Engineer: The target is a reactive intermediate/imine deaminase from a Marinimicrobia bacterium: MKIIKTKKSPKAIGTYSQGIAVEGCVFTSGQIGMDPDTGMLIQDNLKDEIGQIFINLENILIEGGSNLDSIIKLNIYMVDLGDFDILNSVMAELLNVENLPARSTVEVSRLPKDANIEIDAIGKIV

The starting design is a 63-residue minibinder: SQQRKRYEVFFSNTQSAVNKKYGLNIDLPFTEKAFDVFDSLKKSGEFDSENLSKAVLKLAAEQ

Predicted starting complex, target first:
Amino acid sequence: MKIIKTKKSPKAIGTYSQGIAVEGCVFTSGQIGMDPDTGMLIQDNLKDEIGQIFINLENILIEGGSNLDSIIKLNIYMVDLGDFDILNSVMAELLNVENLPARSTVEVSRLPKDANIEIDAIGKIV
Amino acid sequence: SQQRKRYEVFFSNTQSAVNKKYGLNIDLPFTEKAFDVFDSLKKSGEFDSENLSKAVLKLAAEQ
């Protein structure tokens, strides 16, 4: 088991690791659309929020020996499932549509820092 | 291409991050030059928020 730490994604500020590499997979913590350099949440629109989330996820995955194209599972937490079609459209631009990961998407009452979306990922080490 | 679509999303959110950080209103199109800059950063292992922000600022200054 390897604990993943990188300055290219938001610093862990509580009782968790940014990611864990074990048994040929990387498990990320939940990521919100926070810029790791400023600590500010990117929320101008949903596409930009998701974009920042995926930059953060990618940097954790790469540090653990994986990448965005090797994601096998996504867990998505949204405050408003009315945004489901927008989420799907943006993720189709970000993911390899010929090899889509397994996915769970649920509505939650609230997310850290009043984010609209939080995503965690499992990636295969390559 | 899938990678071009991915870069276009990241280019958009990077402009939002830059505008928020510096109080700016940059609104650059995703051009062939922007693609080449982002692709170069990806291939060199420098594809992180700090370097992407610097790249967007440089592209804005060249307008």
């Amino acid at each position: 088991m390897k604990i993943i730490k990188t300055k290219k994604s938001p610093k862990a500020i509580g009782t968790y690791s940014q990611g864990i590499a074990v048994e040929g997979c990387v498990f990320t913590s939940g990521q919100i659309g926070m810029d790791p350099d400023t600590g500010m949440l990117i929320q101008d629109n949903l596409k930009d929020e998701i974009g920042q989330i995926f930059i953060n996820l990618e940097n954790i995955l790469i540090e653990g020996g994986s990448n965005l194209d090797s994601i096998i599972k996504l867990n998505i937490y949204m405050v408003d499932l009315g945004d489901f079609d927008i989420l799907n459209s943006v993720m189709a631009e970000l993911l390899n549509v010929e090899n889509l990961p397994a996915r769970s998407t649920v509505e939650v009452s609230r997310l850290p820092k009043d984010a609209n979306i939080e995503i965690d990922a499992i990636g295969k080490i390559v | 291409s899938q990678q071009r679509k991915r870069y276009e999303v990241f280019f958009s959110n990077t402009q939002s991050a830059v505008n928020k950080k510096y109080g700016l209103n940059i609104d650059l199109p995703f051009t062939e030059k922007a693609f080449d800059v982002f692709d170069s950063l990806k291939k060199s292992g420098e594809f992180d928020s700090e370097n992407l922000s610097k790249a967007v600022l440089k592209l804005a200054a060249e307008q």

How does it sit?

Analyst: All structures and outcomes here are computed, with no experimental confirmation. The binder's first helix lies across the target, with Arg6, Val9 and Phe10 around target Leu94, and Ser12, Asn13 and Ser16 along target Asp48. The second helix, the following loop and the third helix reach target Glu58, Lys8 and Asp37, respectively.

Engineer: Tell me if changing binder arginine 6 to tyrosine compromises binding.

Analyst: Yes, predicted binding is severely compromised. Arg6 forms a salt bridge with target Asp69 and rests against target Leu68 and Leu94. The mutant cannot be placed reliably, so blaming the lost charge is only an inference.

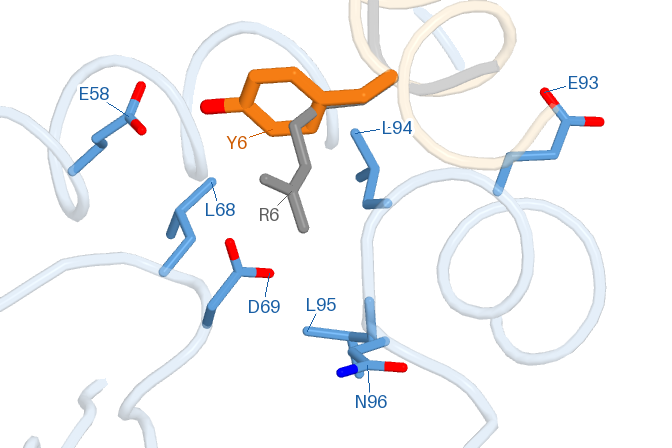
Arginine 6 to tyrosine, overlaid on the earlier pose near target Leu68, Asp69 and Leu94, with the old side chain gray, the new orange and target residues blue. Dashes in these pictures mark polar contacts in a single prediction; a bond that most other predictions lack is treated as absent in the text.

Engineer: Would lysine 21 to leucine with glutamate 50 to tyrosine strengthen the grip?

Analyst: Yes, predicted binding strengthens, making this the current lead. Leu21, on the first helix, meets target Met40. Tyr50, on the third, keeps the backbone hydrogen bond to target Asp37 while removing a negative charge beside it. Either substitution could be responsible.

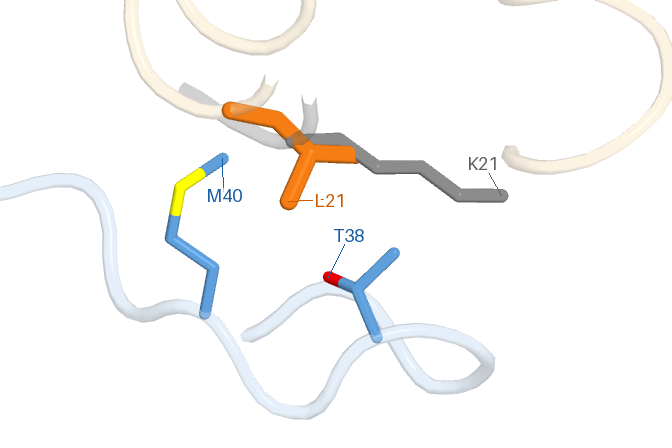
Lysine 21 to leucine, with target Thr38 and Met40.

Engineer: After asparagine 13 to alanine, does the binder attach better?

Analyst: Yes, it is predicted to attach far better, and becomes the current lead. Alanine gives up a hydrogen bond to target Gln52 but stays against target Asp48 and Gly51, while binder Ala17 and Lys20 gain contacts. A small side chain probably lets the helix settle closer.

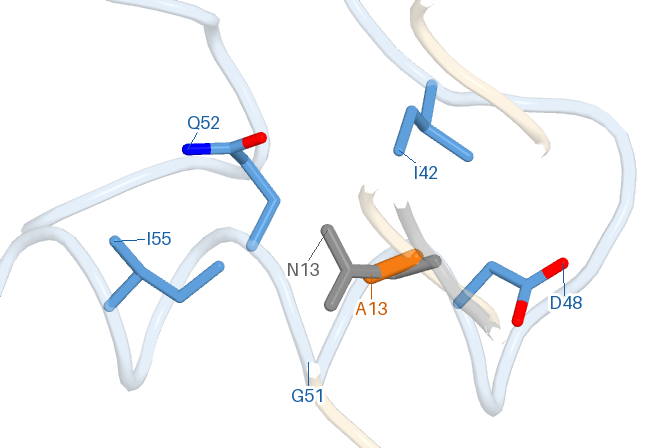
Asparagine 13 to alanine, with target Asp48, Gly51 and Gln52.

Engineer: Do alanine 13 to histidine and lysine 20 to valine compromise binding?

Analyst: Yes, predicted binding falls sharply, and no reliable pose emerges. Histidine may crowd alanine's spot, and valine may not reach target Met40 and Leu41 as lysine does, but their effects cannot be separated.

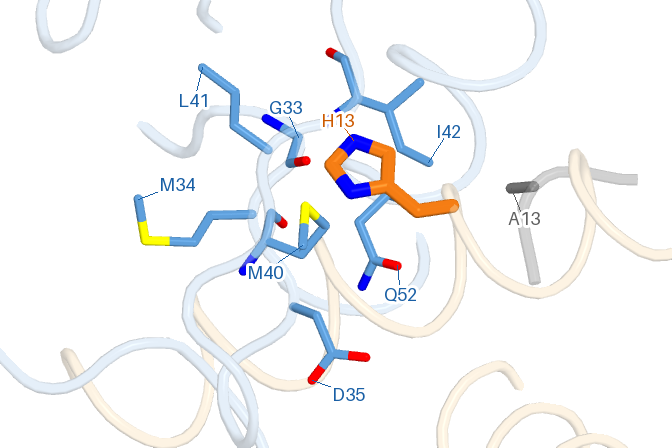
Alanine 13 to histidine, overlaid on the earlier pose near target Ile42 and Gln52.

Engineer: Would alanine 13 to valine tighten the grip?

Analyst: No, the modelled grip is far weaker. Valine adds contact with target Gln52, but the backbone hydrogen bond to target Asp48 goes, as do contacts further along the helix. Its branched side chain may prop the helix away.

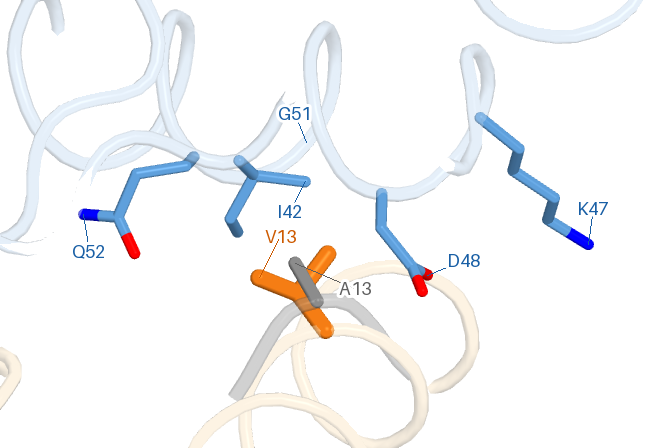
Alanine 13 to valine, with target Asp48, Gly51 and Gln52.

Engineer: With serine 49 to asparagine and tyrosine 50 to glutamate, is attachment better?

Analyst: No, predicted attachment is about as before, so neither is kept. On the third helix, Asn49 adds a hydrogen bond to target Asp35, while Glu50 again puts like charge near target Asp37. The effects may cancel.

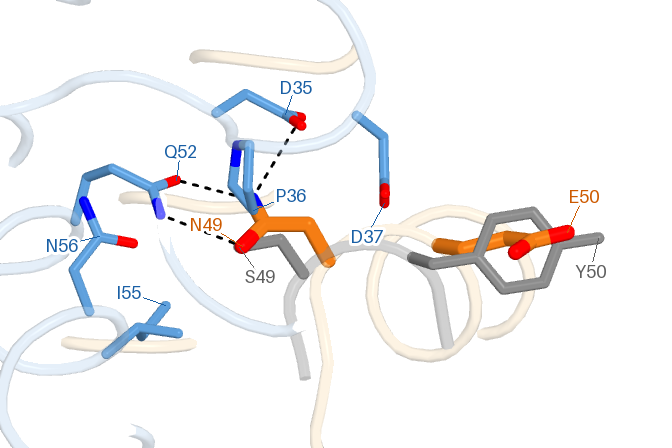
Serine 49 to asparagine and tyrosine 50 to glutamate, with target Asp35, Pro36 and Asp37.

Engineer: Tell me if alanine 13 to lysine compromises binding.

Analyst: Yes, computed binding weakens. Lysine reaches target Ile42, Gln52 and Ile55, but loses target Gly51 and the backbone bond to target Asp48. Extra reach apparently cannot replace a close fit.

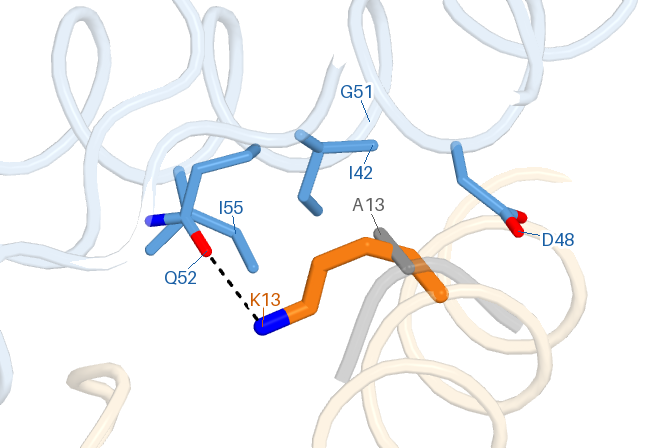
Alanine 13 to lysine, with target Ile42, Asp48, Gln52 and Ile55.

Engineer: Would leucine 21 to lysine strengthen the hold?

Analyst: No, predicted binding stays roughly level, and the current lead stands. Lysine trades contact with target Met40 for a salt bridge to target Asp37, seemingly an even exchange.

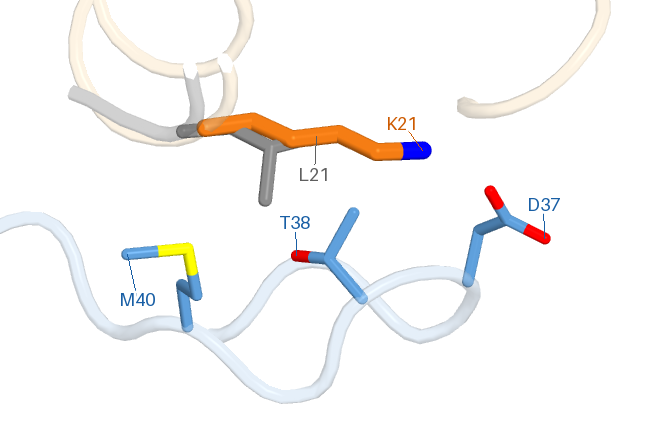
Leucine 21 to lysine, with target Asp37, Thr38 and Met40.

Engineer: Does leucine 21 to lysine with serine 49 to asparagine improve attachment?

Analyst: Yes, predicted attachment improves, and this mutant becomes the current lead. Lys21 touches target Thr38, while Asn49 keeps serine's hydrogen bond to target Gln52 and adds packing against target Asp35. Since Lys21 alone changes little, Asn49 appears to help, at least alongside Lys21 and Tyr50.

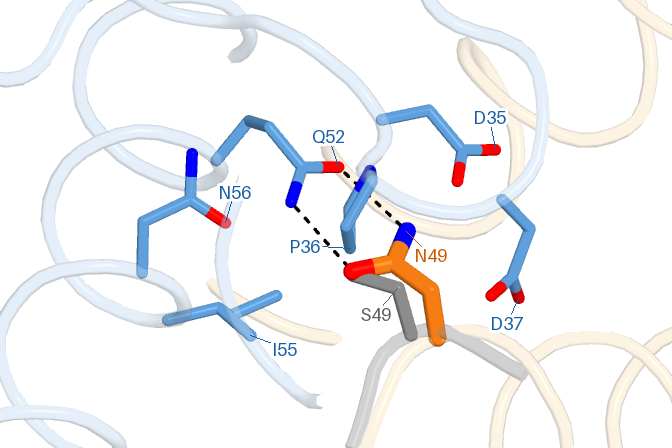
Serine 49 to asparagine, with target Asp35, Pro36 and Gln52.

Engineer: Do threonine 14 to isoleucine and alanine 17 to glycine compromise binding?

Analyst: No, modelled binding is about the same, and neither is carried forward. On the first helix, Ile14 leans on target Ile55, which threonine only grazes, while position 17 remains marginal. Binder Ser16 loses its hydrogen bond to target Asp48, perhaps offsetting that gain.

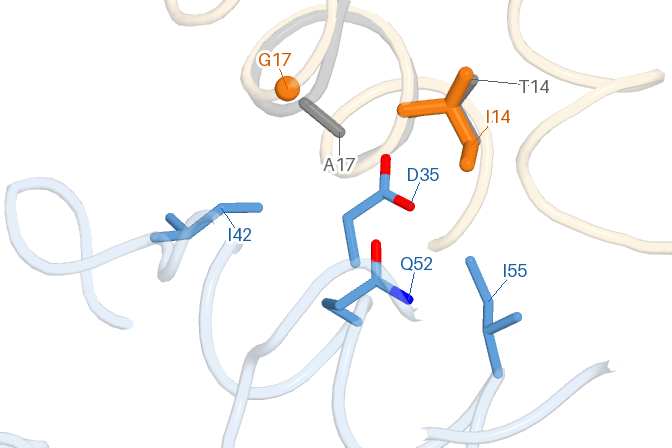
Threonine 14 to isoleucine and alanine 17 to glycine, with target Ile42 and Ile55.

Engineer: Would lysine 42 to arginine with phenylalanine 47 to valine strengthen the grip?

Analyst: No, the predicted grip weakens. Position 42, on the second helix, loses its salt bridge to target Glu58 despite staying positive. Loop position 47 loses its backbone hydrogen bond to target Asn59. Either loss could matter.

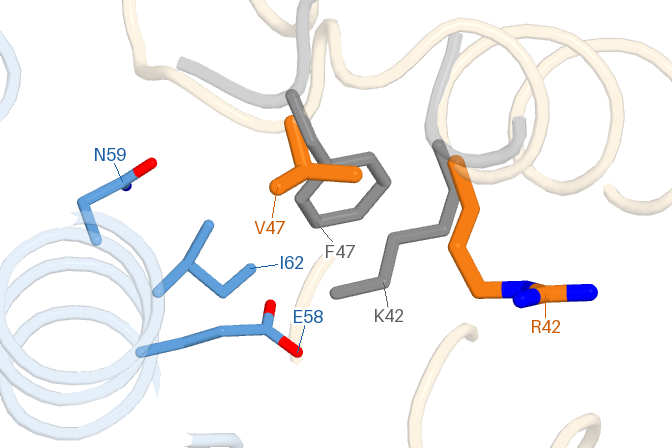
Phenylalanine 47 to valine and lysine 42 to arginine, with target Glu58, Asn59 and Ile62.

Engineer: After phenylalanine 47 to alanine, does the binder attach better?

Analyst: No, it is expected to attach less well. The backbone bond to target Asn59 disappears, and binder Leu52 leaves target Ile55. Alanine has the same backbone atoms, so the ring may work by holding the loop in shape.

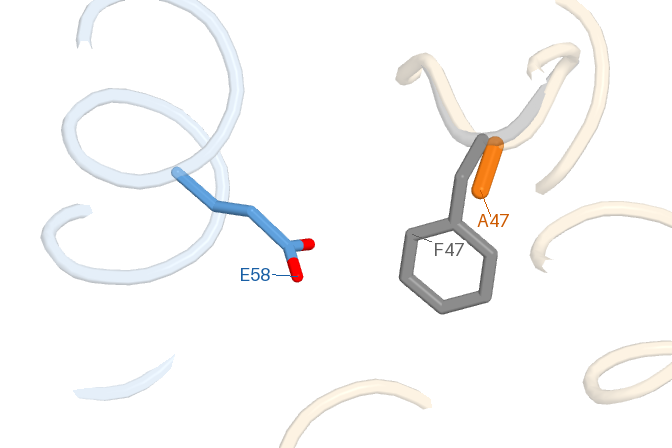
Phenylalanine 47 to alanine, with target Glu58.

Engineer: Tell me if glycine 45 to proline with phenylalanine 47 to lysine compromises binding.

Analyst: Yes, the predicted loss is large. Pro45 retains the backbone hydrogen bond to target Lys8, but Lys47 finds no lasting partner, and binder Gln2 and Arg6 lose contacts. Either substitution might reshape the loop and shift the binder.

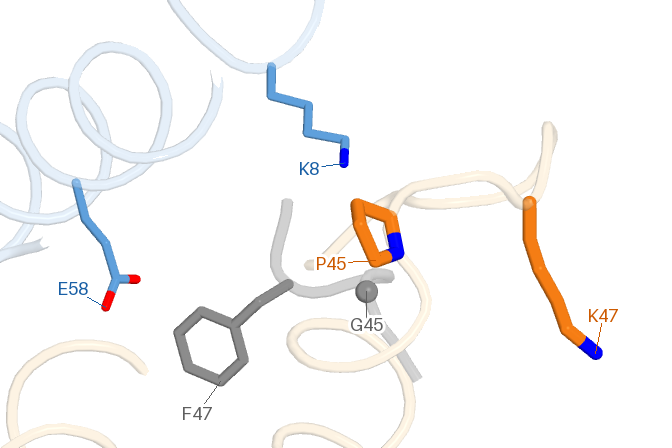
Glycine 45 to proline and phenylalanine 47 to lysine, with target Lys8 and Glu58.

Engineer: Would lysine 20 to alanine with leucine 52 to serine tighten the hold?

Analyst: No, the computed hold weakens. Ala20 still touches target Met40 but not target Leu41, and Ser52, on the third helix, loses target Ile55. Both remove nonpolar surface, a plausible cost.

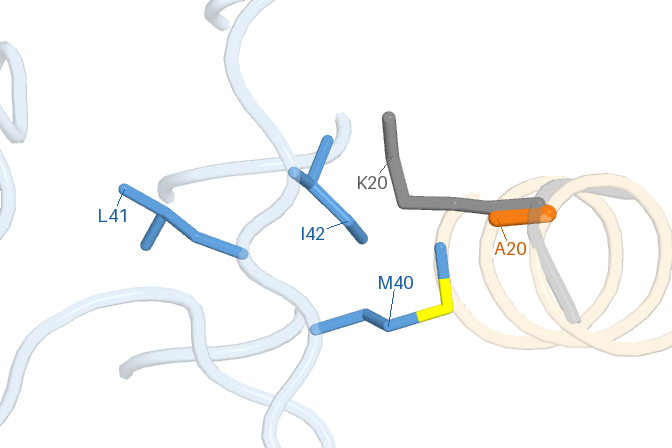
Lysine 20 to alanine, with target Met40, Leu41 and Ile42.

Engineer: Is attachment better after valine 9 to serine and serine 16 to threonine?

Analyst: No, predicted attachment is far worse. Thr16 keeps serine's contacts, while Ser9 swaps packing against target Glu93 for a hydrogen bond. A polar group beside target Leu94 may be costly, though neither substitution is isolated.

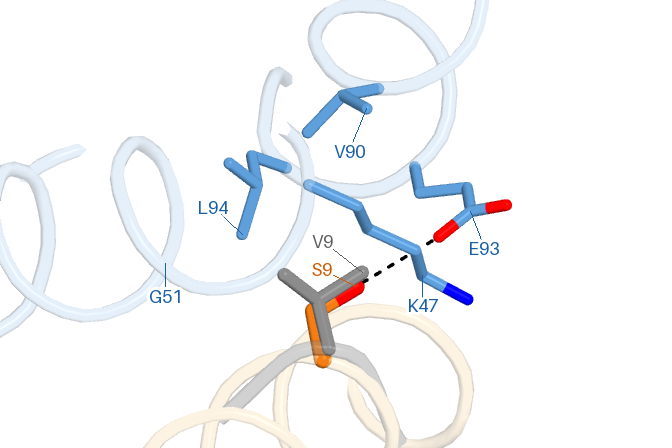
Valine 9 to serine, with target Val90, Glu93 and Leu94.

Engineer: Does phenylalanine 47 to arginine compromise binding?

Analyst: Yes, modelled binding drops steeply. Arginine gains a salt bridge to target Glu58 and touches target Ile62, yet loses the backbone bond to target Asn59. Loop shape may again matter more than new contacts.

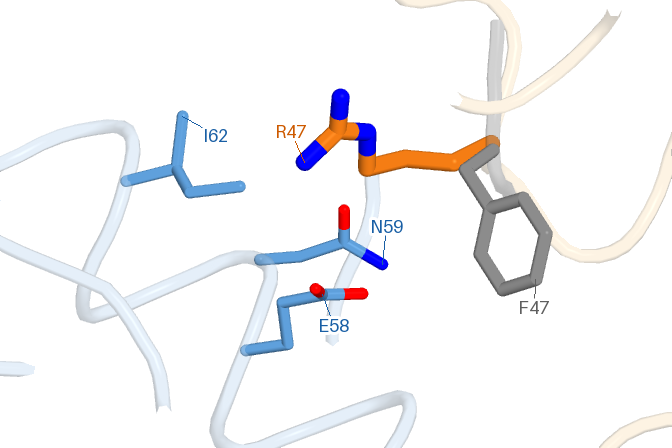
Phenylalanine 47 to arginine, with target Glu58, Asn59 and Ile62.

Engineer: Would phenylalanine 10 to tyrosine with aspartate 48 to tyrosine strengthen the grip?

Analyst: No, predicted binding stays roughly where it is, so neither is kept. Tyr10 preserves ring packing against target Phe54, Ile55 and Leu94, loses target Leu68, and hydrogen-bonds to target Glu58 and the backbone of target Phe54. In the binder's loop, Tyr48 touches target Lys8 as aspartate does.

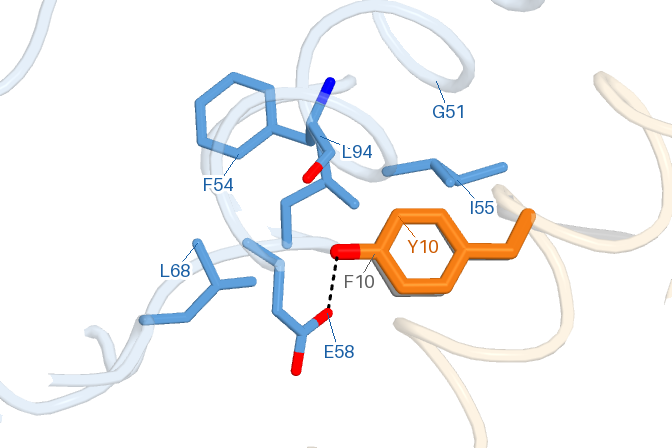
Phenylalanine 10 to tyrosine, with target Phe54, Ile55, Glu58 and Leu94.

Engineer: After phenylalanine 10 to serine and lysine 20 to tyrosine, does the binder attach better?

Analyst: No, it is predicted to attach less well. Of the ring's partners, Ser10 retains only target Ile55. Tyr20 adds hydrogen bonds to target Gln43 and Asp44, which may not repay the lost hydrophobic packing.

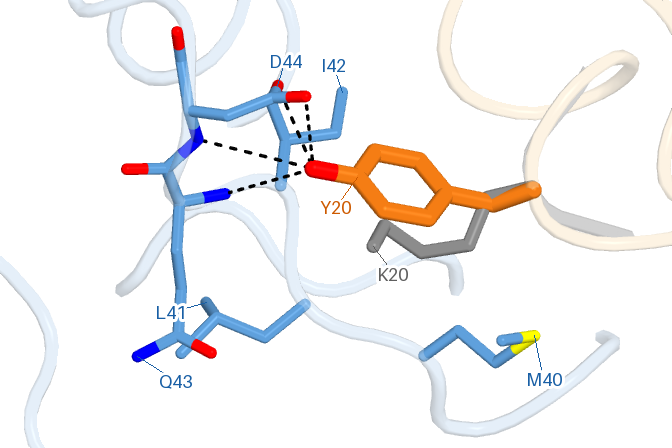
Lysine 20 to tyrosine, with target Met40, Ile42, Gln43 and Asp44.

Engineer: Which design is best overall?

Analyst: The mutant combining asparagine 13 to alanine, serine 49 to asparagine and glutamate 50 to tyrosine, with Lys21 restored, is predicted to bind far better than the start. Its sequence is: SQQRKRYEVFFSATQSAVNKKYGLNIDLPFTEKAFDVFDSLKKSGEFDNYNLSKAVLKLAAEQ

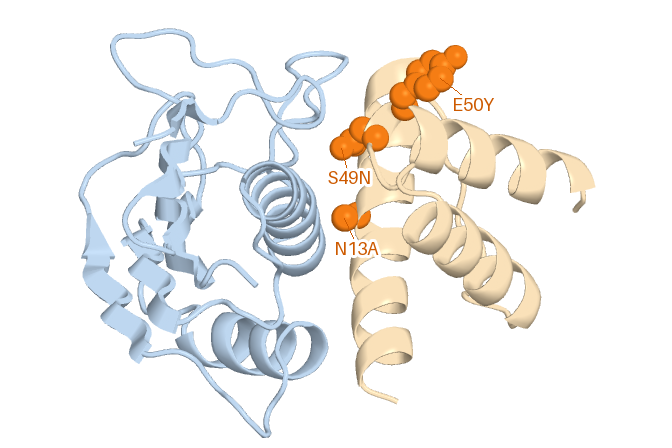
The whole final complex, with the target pale blue, the binder pale orange and side chains differing from the start as orange spheres.

Engineer: What does this target want from a binder?

Analyst: The predictions favor a closely seated first helix, most clearly through a small alanine at binder position 13, facing target Gly51. They also favor Arg6 beside target Asp69 and, judging from paired substitutions, a nonpolar residue at 9 and an aromatic ring at 10 around target Leu94.

Elsewhere on the binder, they favor Phe47 in the loop and Asn49 together with uncharged Tyr50 near target Asp35 and Asp37. Binder Lys20, Lys42 and Leu52 seem worth keeping, though none is changed alone, while position 21 accepts leucine or lysine.

The predictions argue against larger side chains at binder position 13, tyrosine at 6, replacing Phe47, and trading hydrophobic packing for polar contacts.